# Mutations in a minibinder against a bacterial GAF domain-containing protein

The target is a bacterial GAF domain-containing protein: MAKSSERFESLRRDIDALARRLDVPSVLIMRSLPRHMRVEASAGRLEDTYPIGAEGRKSVHEDGAKPLYCERVVDRDAPLHVRDSRQETEWAGNEDEVEFGLSNYLGYPVHAPDGTPYGTVCVLDSRPRDYSAEERALLEELRRKVEALLAETVS

The starting minibinder is: RAKLSVDEAFNLRLRLMRQYVELGKGYSSPEAAEAYVLSAVEGLLKYMFRRVPDTPEAKKLAEEKAKELYELAKEELKEALKQ

Structure prediction before any mutation:
């Protein structure tokens, strides 16, 4: 069963189902913080590889670091598909690839209600692969659900 | 993340470095191959320092091994491109 912070508890079944439907080992909801990307939800057979609260330091704050996939999604405010990180100078040698063999990525930016960056929804895989329009639509639907939860106010 | 001994961290990265050298052979020029391989190796070395014990002895040995790996990457790439 997927793990999540309290805010995203209602999405645990959705992200489990997404991992199965896309046949990917990892589905993540990530939060962008000033210096880090933080795991807010994690599903798939690698869910324990990315536990809730795990952080990756942004490359601008660590000399010589390769960019994190999710950091670039946030910075570019645009979807990112990396078919095989090992084939691209920008990505080869990045932390997810080196530490976990996760060379394939598809991610979408998530915005807070005020339009500012919140983070990402994304998938990771060890296999070079593409995603169909239907598969991409499933991840975009997760993005919309995350944004809807962010718009809910507890006050 | 669990820590590795310096030797374990080095051997893991040595294997990855050799994969990057092999992939570098597919680039259109020696300069492009070198840029690719050395950029990837810089990432390998960066993350190696995070994986070794946080003691002065381990950090010093990791620095020595990082220099060794970097030089090996240059030498092995040069040899690979002669073919």

Every structure and outcome described here is predicted by computation, and none has been measured.

1. The first step is Ala40Ser, in the binder's second helix, where the alanine methyl rests against target Ala92. The variant ranks far lower, so the starting sequence remains the working design. No reliable binding pose emerges. Serine is scarcely larger than alanine, so the likely cost is a hydroxyl pushed into a snug, nonpolar contact.

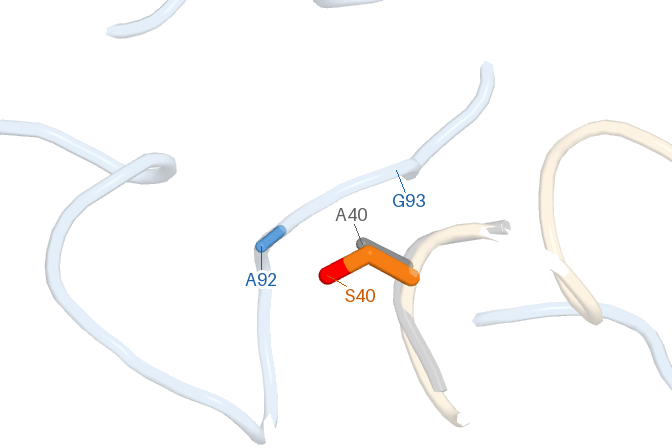
Ala40Ser laid onto the earlier pose near target Ala92 and Gly93, with the old side chain gray, the new one orange and target residues blue. The close-ups each come from a single predicted structure, whose polar contacts are dashed; only those that persist from model to model count as bonds in the text.

2. Arg13His changes a first-helix residue that forms a salt bridge with target Glu99. The ranking hardly moves, and the mutation is not kept. Histidine loses the bridge and only grazes target Val98. Binder Arg1 and Arg51 also pair with Glu99, which may make this bridge dispensable.

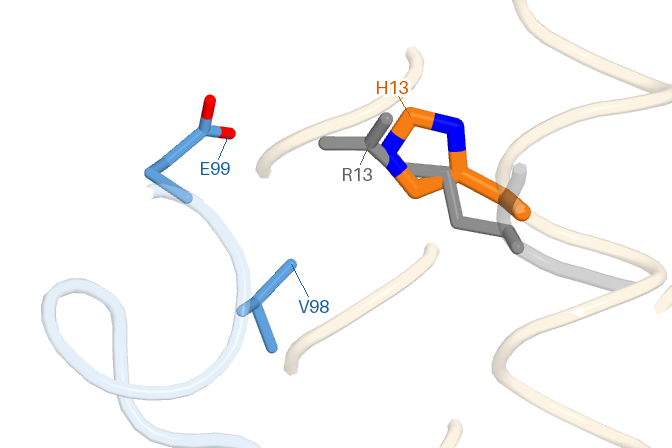
Arg13His with target Val98 and Glu99.

3. Gly43Ile adds a side chain where the second helix just brushes target Lys66 and Gly93. The modelled interface deteriorates sharply, and glycine stays. The binder can no longer be placed with confidence. A branched, nonpolar side chain probably fits poorly against the backbone of these target loops and offers its polar groups nothing.

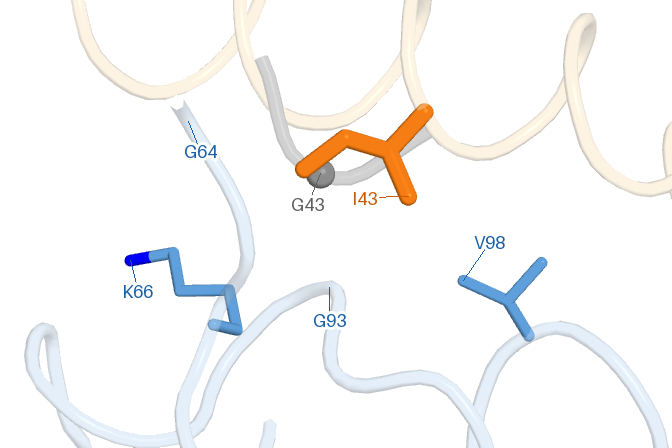
Gly43Ile among target Gly64, Lys66, Gly93 and Val98.

4. Near the end of the second helix, Arg51His replaces an arginine that lies against target Glu99 and forms a salt bridge with it. The variant ranks about level with the working design, which is unchanged. Histidine still touches Glu99 and hydrogen bonds to it, apparently an adequate substitute for the charge pair.

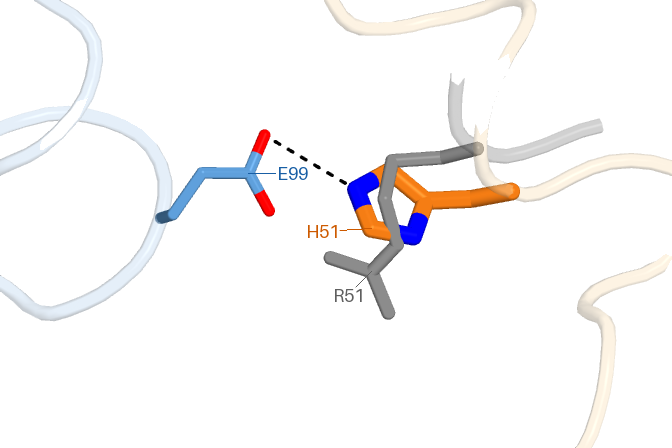
Arg51His beside target Glu99.

5. Leu16Phe enlarges a first-helix side chain that leans on target Val98. The modelled interaction is about as strong as before, and leucine is retained. Phenylalanine meets the same valine and finds no further partner, so the extra hydrophobic surface seems to go unused.

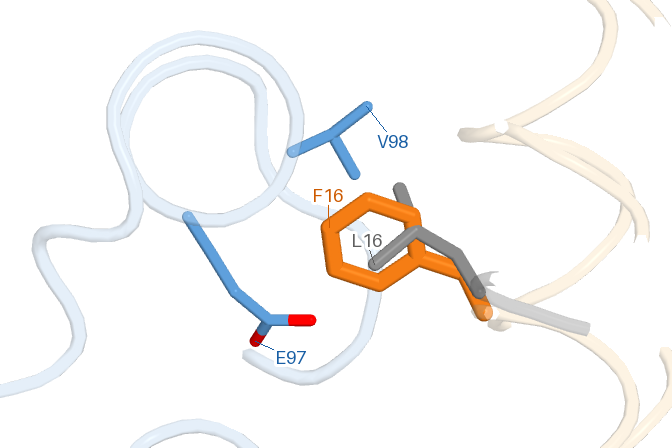
Leu16Phe near target Glu97 and Val98.

6. This step combines Arg1Lys and Ser39Glu. At the binder's N-terminus, Arg1 pairs with target Glu99 and touches Phe100, while second-helix Ser39 hydrogen bonds to target Lys66. The pair ranks lower and is dropped. Glutamate might have been expected to pair with Lys66, but there is no dependable pose in which to check, and neither mutation can be blamed individually.

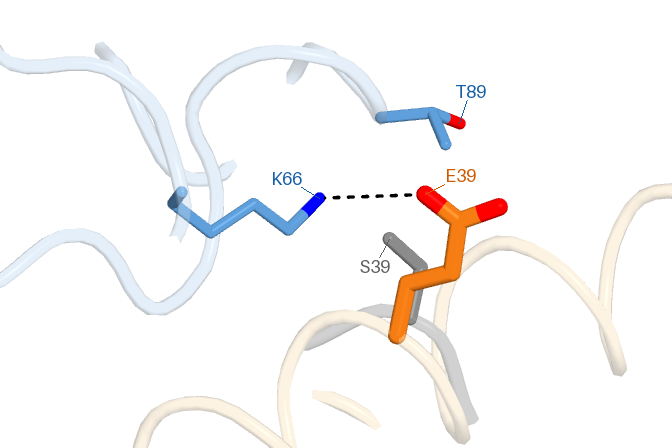
Ser39Glu with target Lys66 and Thr89.

7. Tyr47Lys removes a second-helix ring that lies across target Asn94, Glu95 and Val98 and hydrogen bonds to the backbone of Lys66. The modelled interaction gets weaker, so tyrosine stays. Lysine does form salt bridges with target Glu62 and Glu95, but these apparently cannot repay the loss of broad aromatic packing and the backbone hydrogen bond.

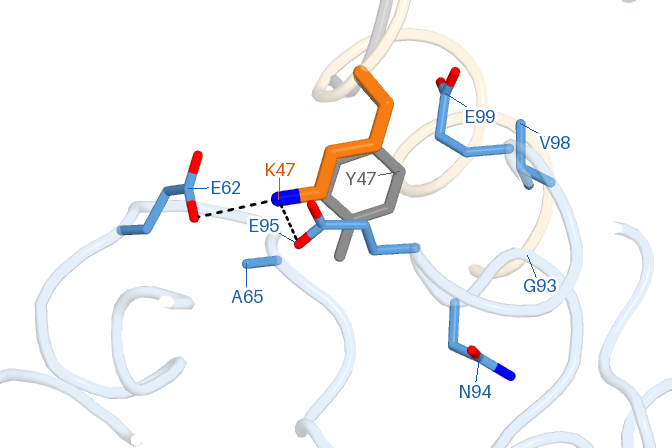
Tyr47Lys among target Glu62, Asn94, Glu95 and Val98.

8. Leu23Thr and Tyr47Trp come together. Leu23, in the first helix, contacts target Arg86, and Tyr47 covers the target patch around Glu95. The combination is predicted to destabilize the complex greatly and is discarded. No convincing pose results. Tryptophan may be too wide for the tyrosine site, and it lacks the hydroxyl, though the shorter, more polar residue at 23 could also contribute.

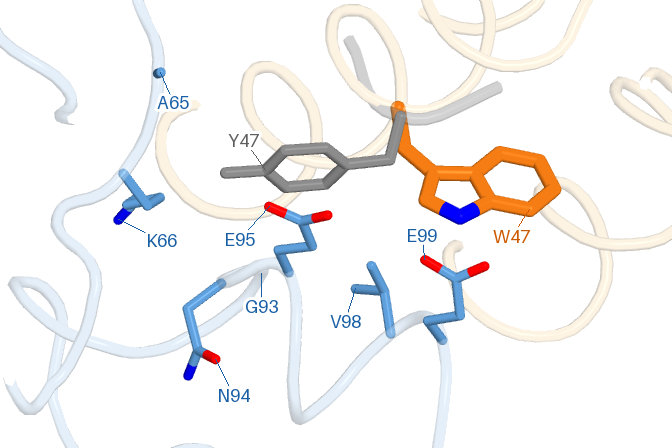
Tyr47Trp with target Lys66, Asn94, Glu95 and Val98.

9. Gly43Asn returns to the binder glycine that skims target Lys66 and Gly93. The ranking is essentially unchanged, and the working design keeps glycine. Asparagine fits against target Ala65, Lys66 and Gly93 and hydrogen bonds to the backbones of Lys66 and Gly93. Meanwhile binder Tyr36, Lys46 and Tyr47 each lose some packing, which may cancel the gain. There is evidently room for a side chain of suitable chemistry.

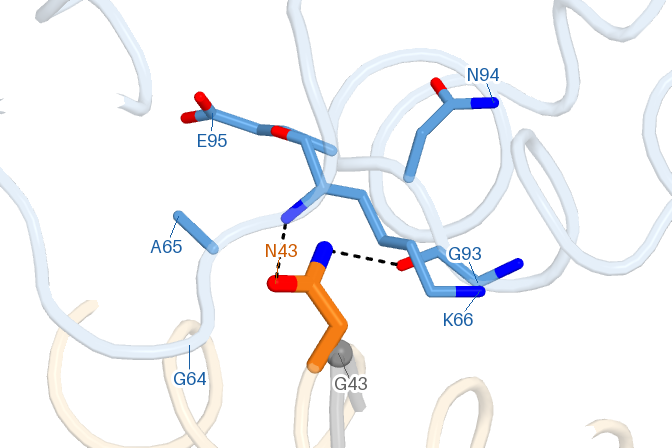
Gly43Asn among target Ala65, Lys66 and Gly93.

10. Arg1Trp and Leu23Asp alter, respectively, the binder's contact with target Glu99 and Phe100 and its contact with target Arg86. The modelled interface deteriorates, and neither mutation is carried forward. The pose is too uncertain to explain why. Losing a positive charge and adding a negative one could both be unfavorable at such an acidic site.

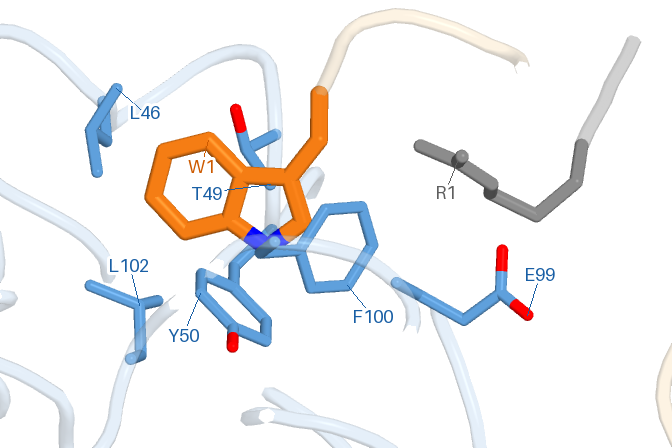
Arg1Trp laid onto the earlier pose, near target Tyr50, Glu99, Phe100 and Leu102.

11. Tyr36Asp replaces a second-helix tyrosine that lies against target Arg86 and Ala92 and hydrogen bonds to the Arg86 backbone. This variant ranks far lower and is set aside. The prediction settles on no clear arrangement. Aspartate is probably too short to reach that backbone, and it puts a charge where the ring supplied packing.

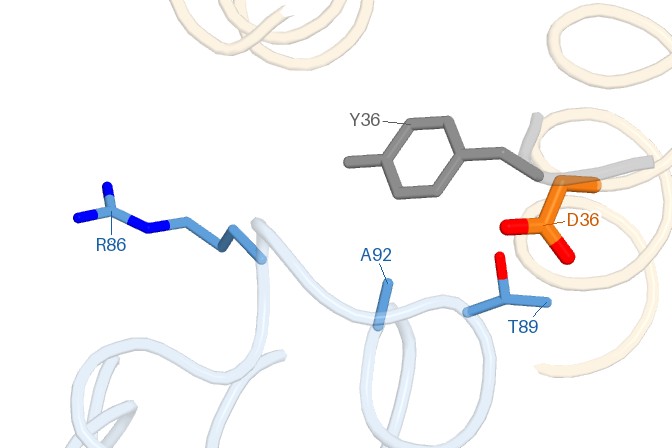
Tyr36Asp laid onto the earlier pose, with target Arg86, Thr89 and Ala92.

12. Next, Leu23Glu is paired with Ala40Ile, changing the binder residues that touch target Arg86 and Ala92, respectively. The modelled interaction gets much weaker, and both are rejected. There is no trustworthy pose to inspect. Crowding by isoleucine is plausible, given how sensitive position 40 is in step 1, but the glutamate's share cannot be separated out.

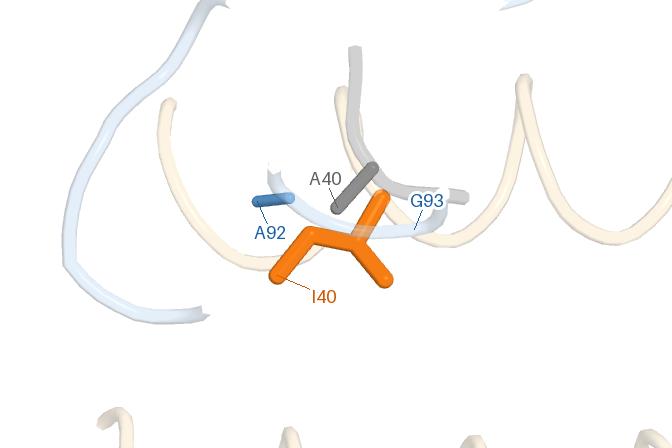
Ala40Ile beside target Ala92 and Gly93.

13. Gly43Asp puts a carboxylate at the binder's glancing contact with target Lys66 and Gly93. It is predicted to destabilize the complex severely, so glycine remains. Although the pose is unresolved, the comparison with asparagine is useful. Aspartate has nearly the same shape, but its side chain cannot donate hydrogen bonds, so the likely problem is a negative charge facing backbone carbonyls in an acidic neighborhood.

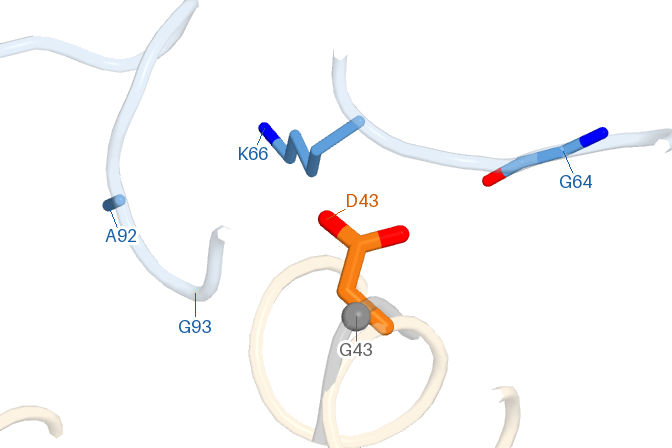
Gly43Asp among target Gly64, Lys66, Ala92 and Gly93.

14. Tyr27Arg sits in the loop between the binder's first and second helices, where tyrosine makes only slight contact with target Gln87 and Thr89. The variant ranks far higher and becomes the working design. Arginine hydrogen bonds to the backbone of Gln87. Its reach and donor groups probably turn a loose contact into an anchor, and its charge may also suit the acidic target surface.

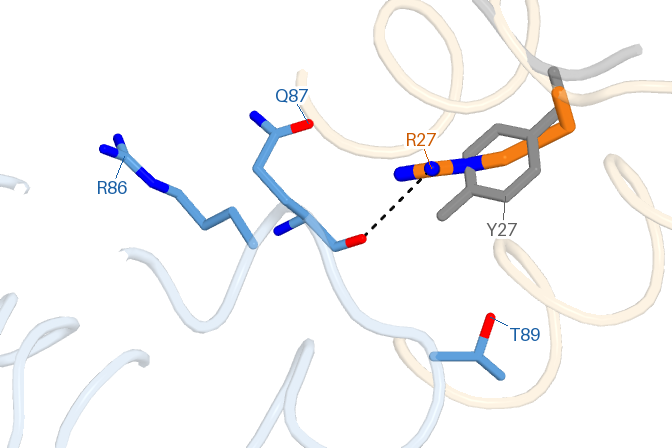
Tyr27Arg with target Arg86, Gln87 and Thr89.

15. With Arg27 in place, Ala40Trp exchanges the binder methyl facing target Ala92 for an indole. The modelled interface deteriorates drastically, and alanine is kept. The binder finds no well-defined position. Together with the serine result, this suggests a close approach of helix to target that needs a residue both small and nonpolar.

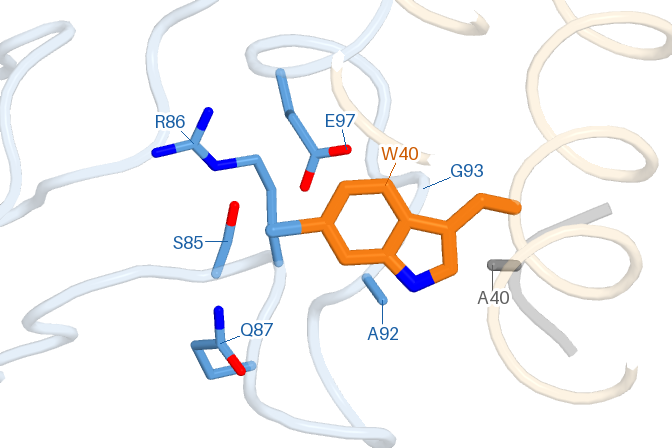
Ala40Trp among target Arg86, Ala92, Gly93 and Glu97.

16. Lys46Val changes a second-helix lysine that, in the working design, touches target Glu62 and Ala65, forms a salt bridge with Glu62 and hydrogen bonds to the Asp63 backbone. The modelled interaction gets stronger, and the mutation is carried forward. Valine gives up those polar bonds and nestles against target Glu62, Gly64 and Ala65. Binder Arg27 also gains a hydrogen bond to the target Gln87 side chain, and binder Glu42 now meets target Gly64. A compact residue may let this target loop seat better than a long, flexible lysine does.

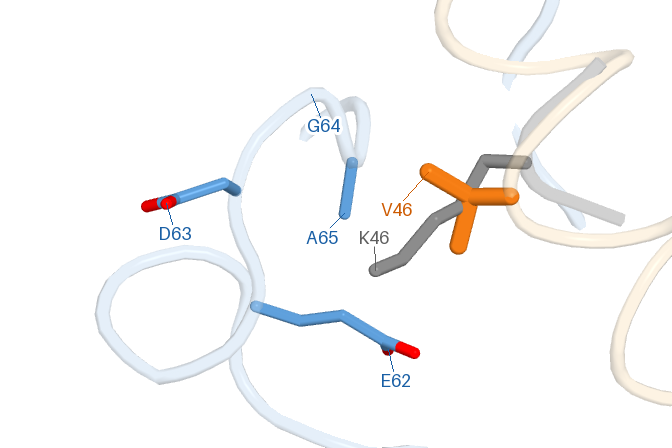
Lys46Val against target Glu62, Asp63, Gly64 and Ala65.

17. Leu44Arg and Tyr47Gln change neighboring turns of the second helix. Leu44 rests on target Val98, while Tyr47 covers target Asn94, Glu95 and Val98 and now hydrogen bonds to the Lys66 and Glu95 backbones. The pair ranks far lower and is not retained. Arginine still reaches Val98, and glutamine touches Glu95 and bonds to the target Gly93 backbone, but binder Arg27 loses its bond to the Gln87 side chain. Poorer hydrophobic cover for Val98 is a likely cause, to which either mutation could contribute.

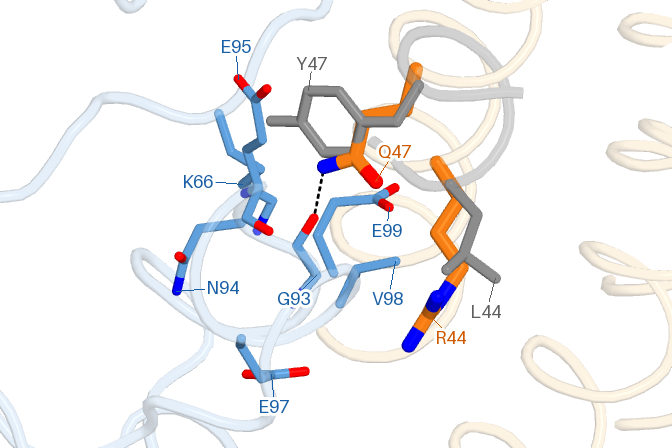
Leu44Arg and Tyr47Gln with target Gly93, Asn94, Glu95 and Val98.

18. Arg1Gln takes the side-chain charge from the binder's first residue, which pairs with target Glu99 and lies against Phe100. Predicted stability is much the same, and arginine stays. Glutamine keeps the Phe100 contact and hydrogen bonds to Glu99. As at position 51, a polar partner seems sufficient while the other arginines remain.

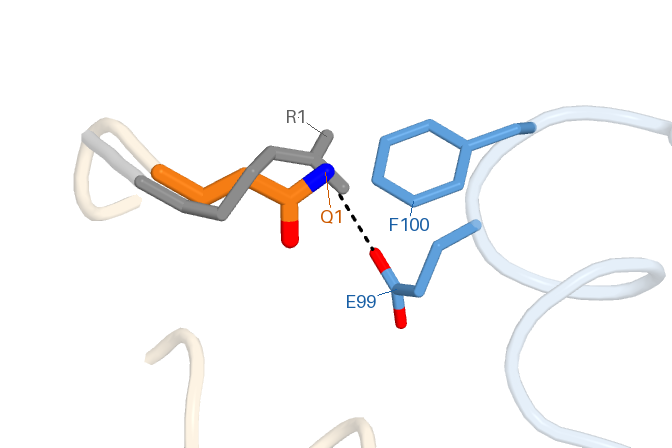
Arg1Gln beside target Glu99 and Phe100.

19. Leu16Gln and Glu42Lys are made together. By now first-helix Leu16 only grazes target Val98, and second-helix Glu42 sits against target Gly64. The modelled interface improves, and both mutations join the working design. The new side chains make much the same contacts as the old. Elsewhere, binder Tyr20 gains packing with target Ala92 as binder Ala40 loses it, and Tyr47 trades its backbone bond to target Lys66 for one to Gly93. The charge reversal near target Glu62 and Asp63 may help, but the contacts give no clear explanation, and neither mutation is tested alone.

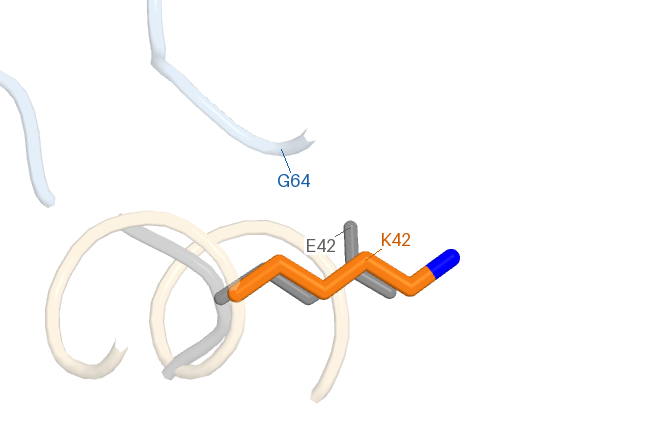
Glu42Lys beside target Gly64.

The best design overall carries Leu16Gln, Tyr27Arg, Glu42Lys and Lys46Val. It ranks far higher than the start, and its interface is predicted with confidence. Its sequence is: RAKLSVDEAFNLRLRQMRQYVELGKGRSSPEAAEAYVLSAVKGLLVYMFRRVPDTPEAKKLAEEKAKELYELAKEELKEALKQ

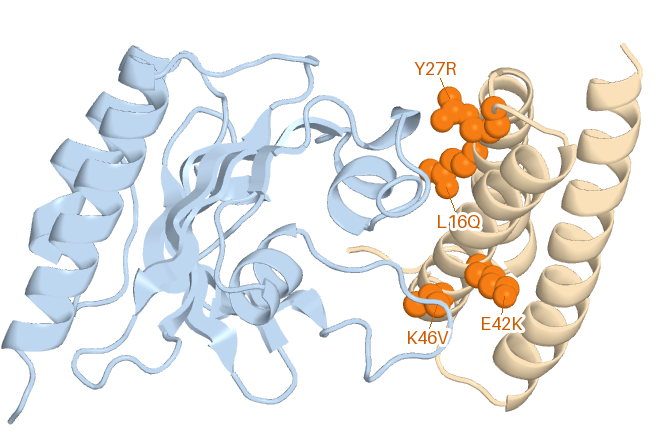
The final complex, with the target pale blue, the binder pale orange and the side chains that differ from the start as orange spheres.

For this target, the predictions favor a helix lying close against the loops around Gly64 and Ala92, with aromatic side chains that both pack and hydrogen bond to target backbone. Binder Tyr36 and Tyr47 do this, and every variant replacing either ranks lower. Tyr20 makes similar contacts, though it is untested. Binder position 40 is best left as alanine, and position 43 accepts glycine or asparagine. Leu44 covers target Val98 and Ser39 bonds to target Lys66, but their individual importance is unresolved.

Around this core, the predictions prefer arginine at binder position 27, reaching target Gln87, and a compact valine at 46. Gln16 and Lys42 are favored as a pair. Binder arginines 1, 13 and 51 share target Glu99, and each tolerates the polar replacement tried on its own.

The changes to avoid are polarity or bulk at position 40, a branched hydrophobe or an acid at 43, and trading an interface tyrosine for a charged residue. Acidic as the site is, close fit and hydrogen bonds to its backbone appear to count for more in these models than additional salt bridges.